# Fitting a helical minibinder to an integrase

A tryptophan flanked by basic residues was the most distinctive feature of this site on an integrase from Gammaproteobacteria. The site also held a cluster of arginines and histidines and a stretch of nonpolar helical surface.

Target sequence: MAEYASEMRLYDPETQERLYLDAGERERFLEAADRLESRKHCLLCEVVHWTGCRISEALELTPRRIDVEKRVIRYRTIKKRKYTRQGELKAPVFRDVPISKELARSLDMCFGVRKARKDRKGLDNPLWHNKSDPKRPVARTTGWRIIKRALDAAKIEGPQATAKGLRHGYAVAMILGGMEVRILKDRLGHESADTTAIYLQVVGEEAHKLDGDAWKKANESWV

The starting binder, 65 residues with three helices: LSEPYRRFLQQLADQLRAMGQSEEEILRLVAAFAIILLDWEEDENSPDDRAERRLASGDDDDDDD

The predicted pose of the binder on its target:
């Protein structure tokens, strides 16, 4: 299963180059992140790796967005397009991504998440904030620089050494680990109806057969 | 989804079928890779994508907010 899927690499259709981090690269990235001088920078790398979020989404994190007891991070989903087809500003969309007990504990130890939530002090201050203004997140280029340092230290030097490469490395790992498509879609922040259309465009009659078989098992009278 | 991506997904399905994967597993993998491909298209010229280009050009002092 996983062996076969790893041989069917996801490539840029124009260049035929792999555009995601493979398992070995992800392991090296984490090891390199652990050796960064800053624990805060290490945790930025870990958050991006373990949750597959966009760097911009991680940089908006605050103590309010992290529930240590439930081991969940709440992201505001960052979209390419801010406006509807009618020109209206889109409403914010959020998603909850589970994290390990270890990551939750590390975030709490480093940033005082539970204390901030209990005291309601600094609750909306970014975890990775501007040196002069704790209410302002670090610039996106600063966030990328931190990630890039870990990638470079891990000797990951190719077209996959990008923010997209990290995020899609997470996605491939989850797919190969058996994650259901609907869950993966949620973790990546893709809630559009286009996923249903893709099912029909690619799998055609096989998708219809699977649905029909399920209805047949559940209720023969429906047909 | 653009024609090259659709063609890639069809080829993936055909290869998985030739390897003996079940149709349910093929559907799961193809749909999952389709999500990844859509994410690639949506991330073009995203805030993160712009930040990466700025750093590569040596303009790493910008406040993009």
């Amino acid at each position: 299963m996983a062996e076969y899927a790893s041989e069917m690499r996801l490539y840029d259709p124009e260049t035929q180059e792999r555009l995601y981090l493979d398992a070995g690269e992800r392991e090296r990235f984490l090891e390199a992140a652990d050796r960064l001088e800053s624990r805060k920078h290490c945790l930025l790398c870990e958050v991006v790796h373990w949750t597959g979020c966009r760097i911009s989404e991680a940089l908006e994190l605050t103590p309010r967005r992290i529930d240590v007891e439930k081991r969940v991070i709440r992201y505001r989903t960052i979209k390419k397009r801010k406006y509807t087809r009618q020109g209206e500003l889109k409403a914010p969309v959020f998603r909850d991504v589970p994290i390990s007990k270890e990551l939750a504990r590390s975030l709490d130890m480093c940033f005082g998440v539970r204390k901030a939530r209990k005291d309601r002090k600094g609750l909306d201050n970014p975890l990775w904030h501007n040196k002069s203004d704790p209410k302002r997140p670090v610039a996106r280029t600063t966030g990328w620089r931190i990630i890039k340092r870990a990638l470079d230290a891990a000797k990951i030097e190719g077209p996959q050494a990008t923010a997209k490469g990290l995020r899609h490395g997470y996605a491939v790992a989850m797919i190969l680990g058996g994650m259901e498509v609907r869950i993966l879609k949620d973790r990546l922040g893709h809630e559009s109806a286009d996923t249903t259309a893709i099912y029909l465009q690619v799998v055609g009659e096989e998708a219809h057969k699977l649905d029909g078989d399920a209805w047949k098992k559940a209720n023969e009278s429906w047909v | 989804l653009s024609e090259p991506y659709r063609r890639f997904l069809q080829q993936l399905a055909d290869q998985l079928r030739a390897m003996g994967q079940s149709e349910e597993e093929i559907l799961r993998l193809v749909a999952a890779f389709a999500i990844i491909l859509l994410d690639w298209e949506e991330d073009e010229n995203s805030p993160d994508d712009r930040a990466e280009r700025r750093l590569a050009s040596g303009d790493d002092d910008d406040d993009d907010d």

Every structure and binding outcome described here came from computation, and none from experiment.

## The central helix

Trial 1 made Q15D/I35T/D39N in the binder. Q15, on helix 1, grazed target M8. On the central helix 2, I35 rested against target V181, K185 and T195, while D39 formed salt bridges with target R54 and R167 and hydrogen bonds with H168 and H190. The variant was predicted to bind less strongly than the starting design, which remained the running best. It could not be placed reliably on the target. Removing a negative charge from a basic pocket was a plausible cause, although D39N was not tested alone.

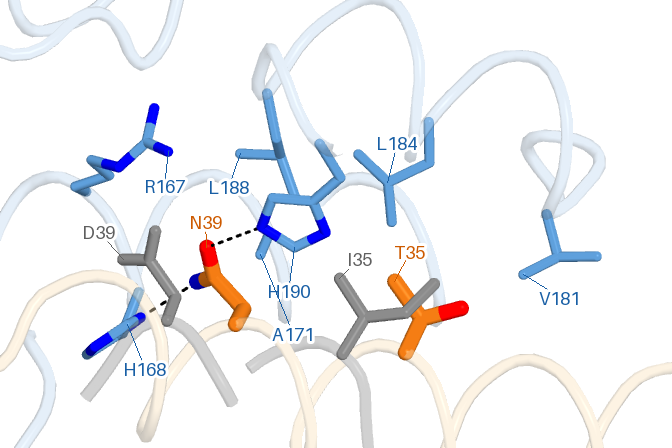
D39N and I35T near target R167, H168, V181 and H190, with old side chains gray, new ones orange and target residues blue. Only one of the repeated predictions is pictured each time, with dashes for its possible hydrogen bonds; the description keeps to bonds found in a majority of the models.

Trial 2 made R28V/W40G/P47Y. R28 hydrogen-bonded to the target backbone at I175 and M179, W40 lay against target L19, K164 and H168, and P47 touched target R140. The predicted direction of binding was downward. Again the modelled placement was uncertain, so no contacts explained the loss. Valine and glycine both favor helices poorly and may have weakened helix 2.

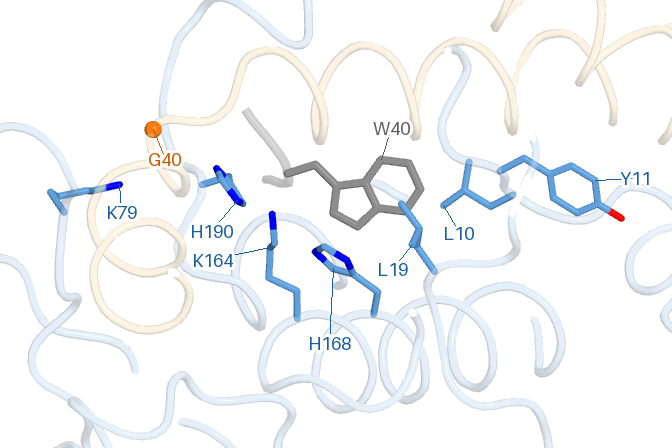
W40G laid onto the earlier pose, near target L19, K164 and H168.

Trial 3 made A32G, removing a helix 2 methyl group that sat against target I175. Following this substitution, predicted binding was greatly enhanced, and the variant became the running best. G32 only brushed target I175, V181 and L184, but its neighbor F33 gained contact with I175, and binder E23 reached target K209. The methyl group had probably kept the helix from settling against this surface, a penalty that outweighed glycine's usual cost in a helix.

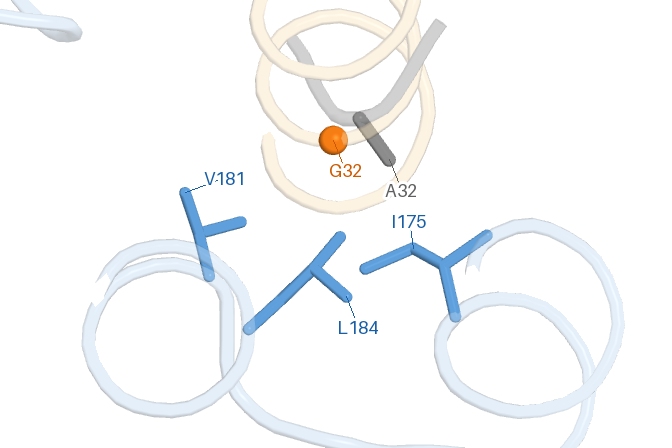
A32G facing target I175, V181 and L184.

## Helix 3 and its surroundings

Trial 4 made L12M/D48W. L12, on helix 1, lightly touched target M8. D48, on helix 3, hydrogen-bonded to target I55 and S56 and formed a salt bridge with R140. In the model, the variant seemed to bind less strongly than the running best. M12 packed against target M8, while W48 lay against target K79 and K80 without the aspartate's polar bonds. Their loss may have cost more than the new packing returned.

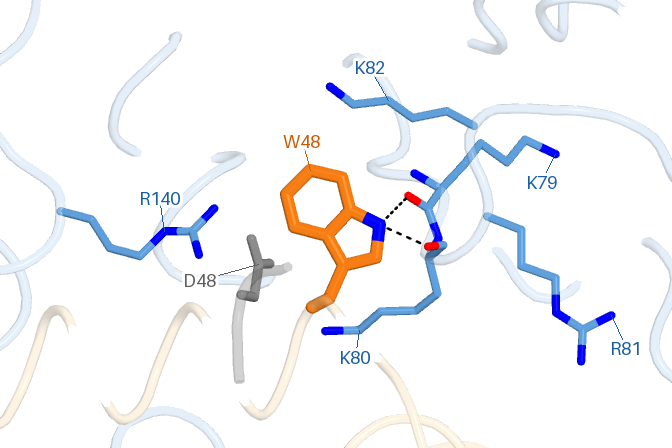
D48W near target K79, K80 and R140, with the old binder laid onto the new pose.

Trial 5 made L55F/A56F farther along helix 3. L55 touched target W144, the site's tryptophan, and R145, whereas A56 had no lasting partner. Predicted binding moved upward, and both substitutions were carried forward. F55 kept the leucine's contacts and added target K148, and F56 nestled among target W144, I147, K148, L151 and T162. The rings probably covered nonpolar surface that had gone unused, including the hydrocarbon stem of the lysine. The contacts pointed mainly to F56, but the individual contributions were not separated.

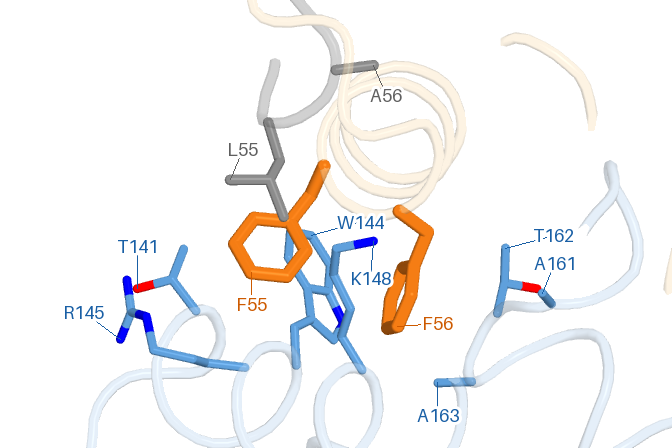
L55F and A56F near target W144, R145, K148 and T162, with the old binder laid onto the new pose.

## The nonpolar faces of helices 1 and 2

Trial 6 made F33M, where the phenylalanine lay among target L10, V172, I175 and L176. Following this substitution, computed binding was reduced. The binder adopted a different pose, with M33 touching target A171 and I175. A flexible methionine apparently could not span the patch as the broad ring had, although both are hydrophobic.

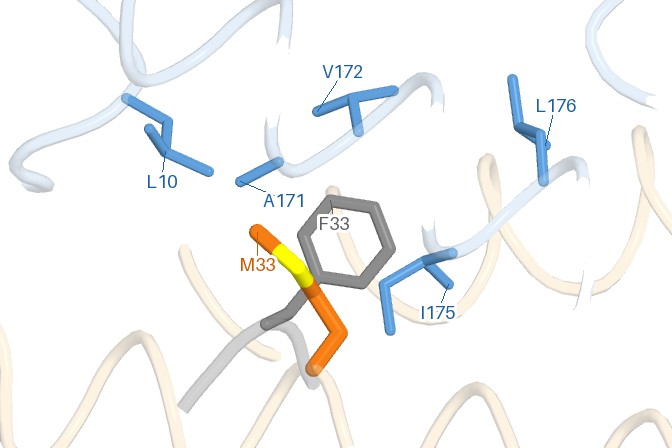
F33M among target L10, A171, V172, I175 and L176.

Trial 7 made F8L/L27A/R28L. F8 contacted target R9 and L10, L27 contacted target Y199 and L210, and R28 still bonded to the target backbone. The variant was expected to bind less strongly than the running best. L8 touched target P13, A27 retained only target Y199, and L28 skimmed target V181. A leucine side chain cannot donate hydrogen bonds to backbone carbonyls, which made R28L a reasonable suspect, though losing the F8 ring could also have mattered.

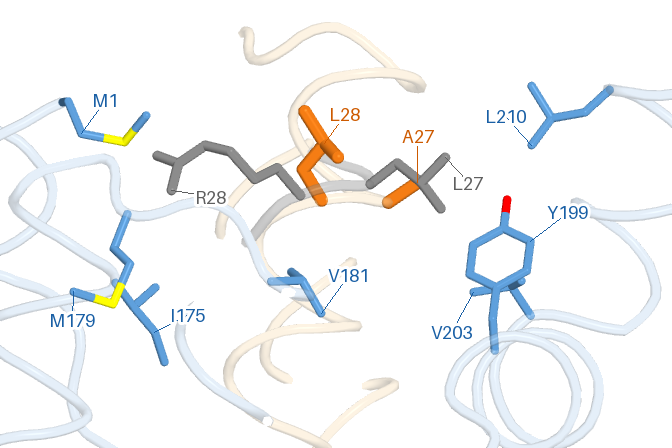
R28L and L27A near target I175, M179, V181, Y199 and L210.

Trial 8 made R6M/Q15L/I36Y. R6 touched target V202, Q15 touched target M8, and I36 fitted among target L10, H168, A171 and V172. The predicted direction of binding was steeply downward. In a changed pose, M6 had no stable contact, L15 met target L176, and Y36 lay against target V181, L184, K185 and L188 and hydrogen-bonded to H190. Tyrosine was probably too large for the isoleucine's niche, and its new contacts may simply have reflected a displaced binder.

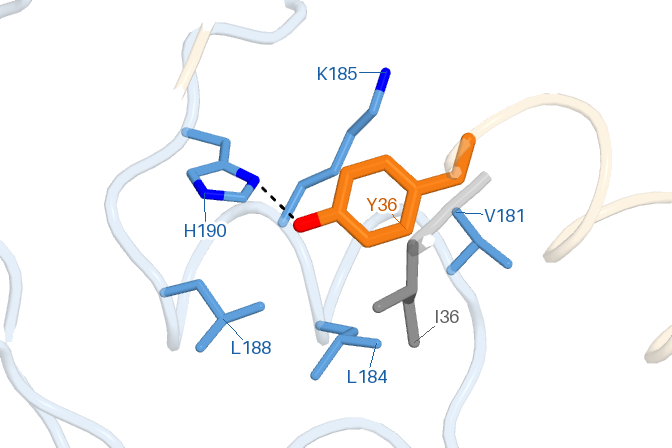
I36Y near target V181, L184, K185, L188 and H190, with the old binder laid onto the new pose.

Trial 9 made R6Y alone, replacing the arginine beside target V202. Following this substitution, predicted binding was essentially unaltered, and the running best stood. Y6 packed against target I198, Q201 and V202 and hydrogen-bonded to Q201. The contacts did not explain why this brought no gain.

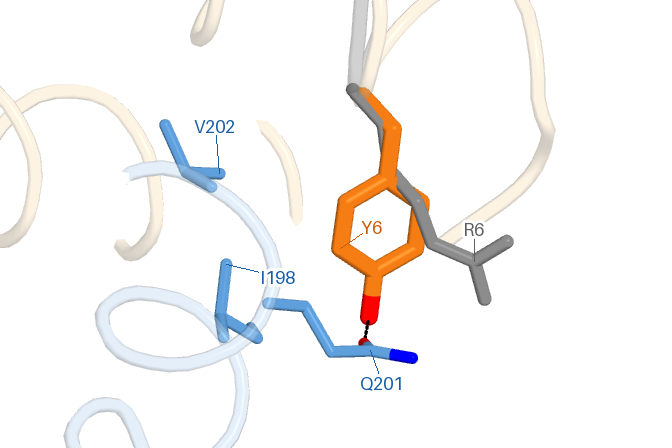
R6Y beside target I198, Q201 and V202.

Trial 10 made L9I/E24S. L9 leaned on target V202, and E24 only just reached target L210. As modelled, the variant seemed to bind less strongly than the running best. The pose shifted: I9 had no consistent contact, S24 stayed marginal, and binder F33 lost target L10. Isoleucine branches closer to the backbone than leucine, and that shape may have fitted poorly here.

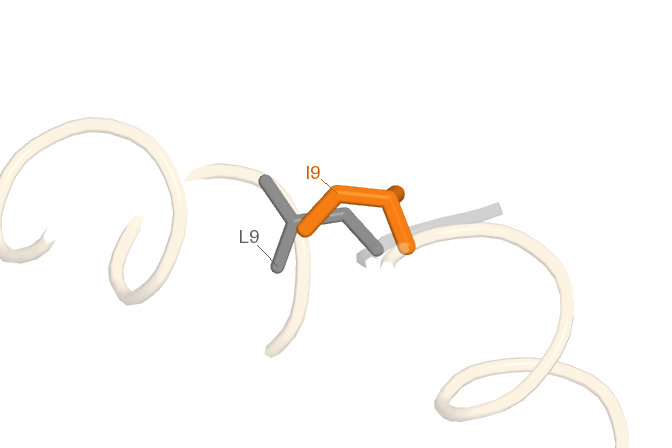
L9I, with the old binder laid onto the new pose.

## Along helix 2 and into the next loop

Trial 11 made W40A/E44A. W40 lay against target L19, K164 and H168, while E44, in the loop, had no regular partner. Predicted binding moved in neither direction, and the running best was retained. A40 scarcely reached target H168, and A44 remained free. The binder's tryptophan thus appeared dispensable, suggesting that the loss of its ring did not by itself explain trial 2.

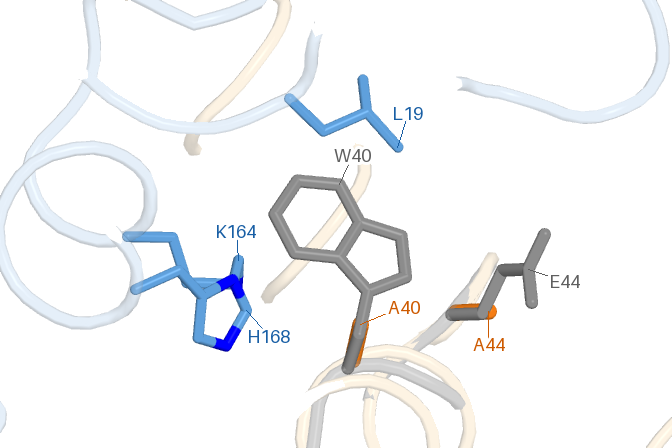
W40A and E44A with target L19, K164 and H168.

Trial 12 made Q10R/A31Q/W40A. Q10 grazed target V202, A31 touched target V181, and W40 sat as before. Following these substitutions, computed binding was enhanced, and all three entered the running best. R10 packed against target V202, and A40 again hardly met H168. Q31 kept target V181 and added hydrogen bonds to T195 and T196, including the latter's backbone. An amide long enough to reach these threonines was a likely source of the gain, though R10 may have shared in it.

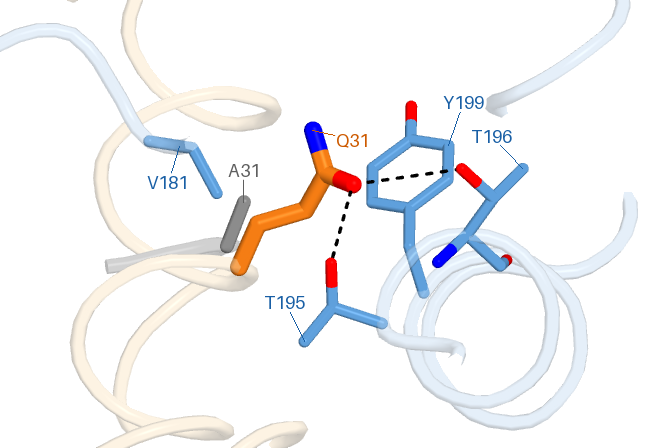
A31Q near target V181, T195, T196 and Y199.

Trial 13 made L27A/N45K/A51R. L27 touched target Y199 and L210, loop residue N45 had no lasting contact, and A51 sat against target W144. The variant was predicted to bind less strongly than the running best. The pose shifted, with A27 keeping target Y199 while K45 and R51 brushed target K80 and R140, respectively. Each new positive charge lay near another, so repulsion was a plausible cause.

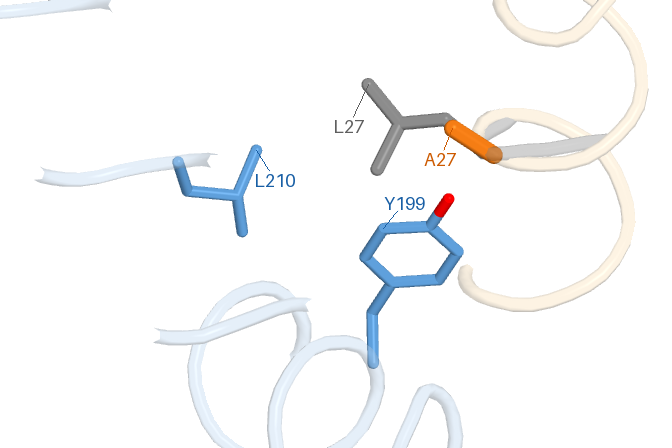
L27A beside target Y199 and L210.

## Nonpolar contacts and the acidic tail

Trial 14 made L29K/F56Y/D62E. L29 packed against target Y4 and I175, F56 filled the hollow beside target W144, and D62, in the tail, formed a salt bridge with target R145. Predicted binding moved sharply downward. In a shifted pose, K29 hydrogen-bonded to the backbone of target G178, and E62 lost the salt bridge. Y56 bonded to the target backbone at W144 and A163 but lost I147 and L151. Polar groups are costly to strip of water, so placing them in nonpolar sites probably did the damage.

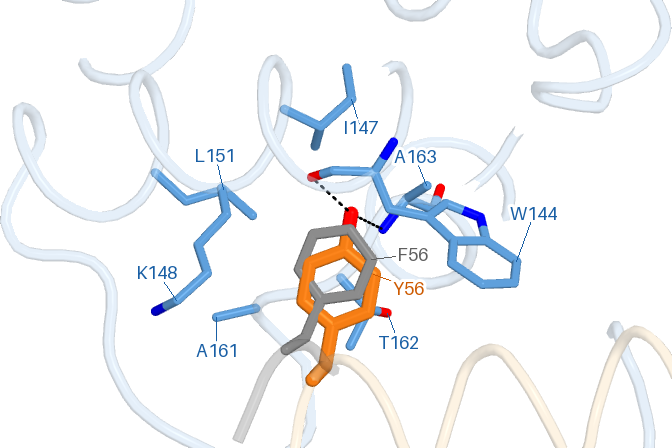
F56Y among target W144, I147, K148, L151 and A163.

Trial 15 made L27A/E44A, shortening the leucine against target Y199 and L210 and the unengaged loop glutamate. Following these substitutions, modelled binding was about the same, and neither was kept. A27 still reached both partners, and A44 stayed unengaged. This tolerance suggested that the losses in trials 7 and 13 came from the substitutions accompanying L27A.

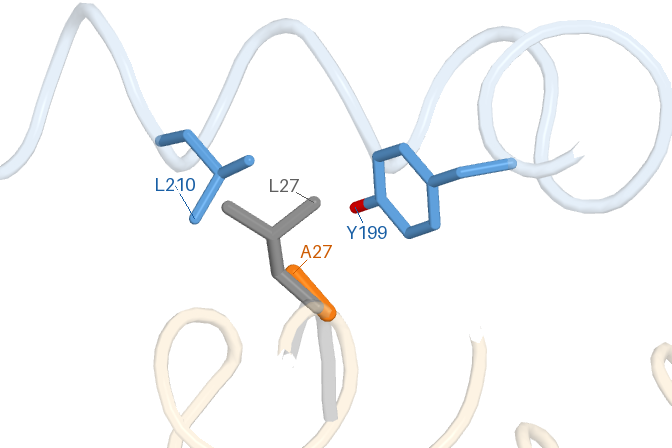
L27A with target Y199 and L210.

Trial 16 made L12Y/L37E/D62N. L12 touched target M8, L37 touched target L10, and D62 paired with target R145. The variant was expected to bind less strongly than the running best. The pose shifted, Y12 merely skimmed target L176, E37 remained against target L10, and N62 lost the salt bridge. A carboxylate against leucine, a neutralized tail residue and added bulk on helix 1 could each have contributed.

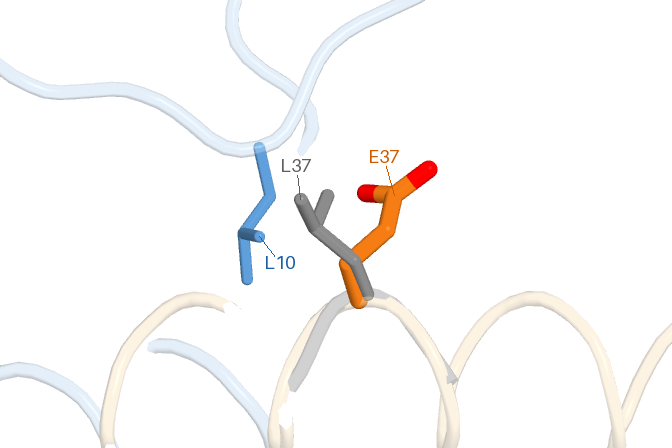
L37E beside target L10.

## The whole interface

The best design came from trial 12 and carried Q10R/A31Q/A32G/W40A/L55F/A56F. It was predicted to bind far better than the start, with a confidently modelled interface.

Final sequence: LSEPYRRFLRQLADQLRAMGQSEEEILRLVQGFAIILLDAEEDENSPDDRAERRFFSGDDDDDDD

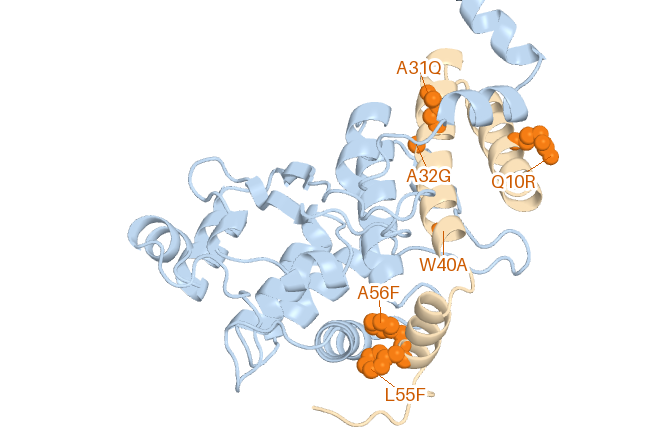
The final complex, with the target pale blue, the binder pale orange and side chains that differ from the start as orange spheres.

The predictions favored a closely seated helix 2. Single substitutions gave the clearest evidence, for glycine at binder position 32 and phenylalanine at 33, both facing target I175. Combined substitutions supported phenylalanines at 55 and 56 beside target W144, and glutamine at 31 reaching target T195 and T196. More tentatively, they favored keeping the binder's aliphatic L9, L29, I36 and L37, along with R28 for the target backbone and the acidic D39, D48 and D62 for its arginines. Binder positions 27, 40 and 44 tolerated alanine.

The predictions argued against extra bulk at binder position 36, polar or charged groups at 29, 37 and 56, and new positive charges near target K80 and R140.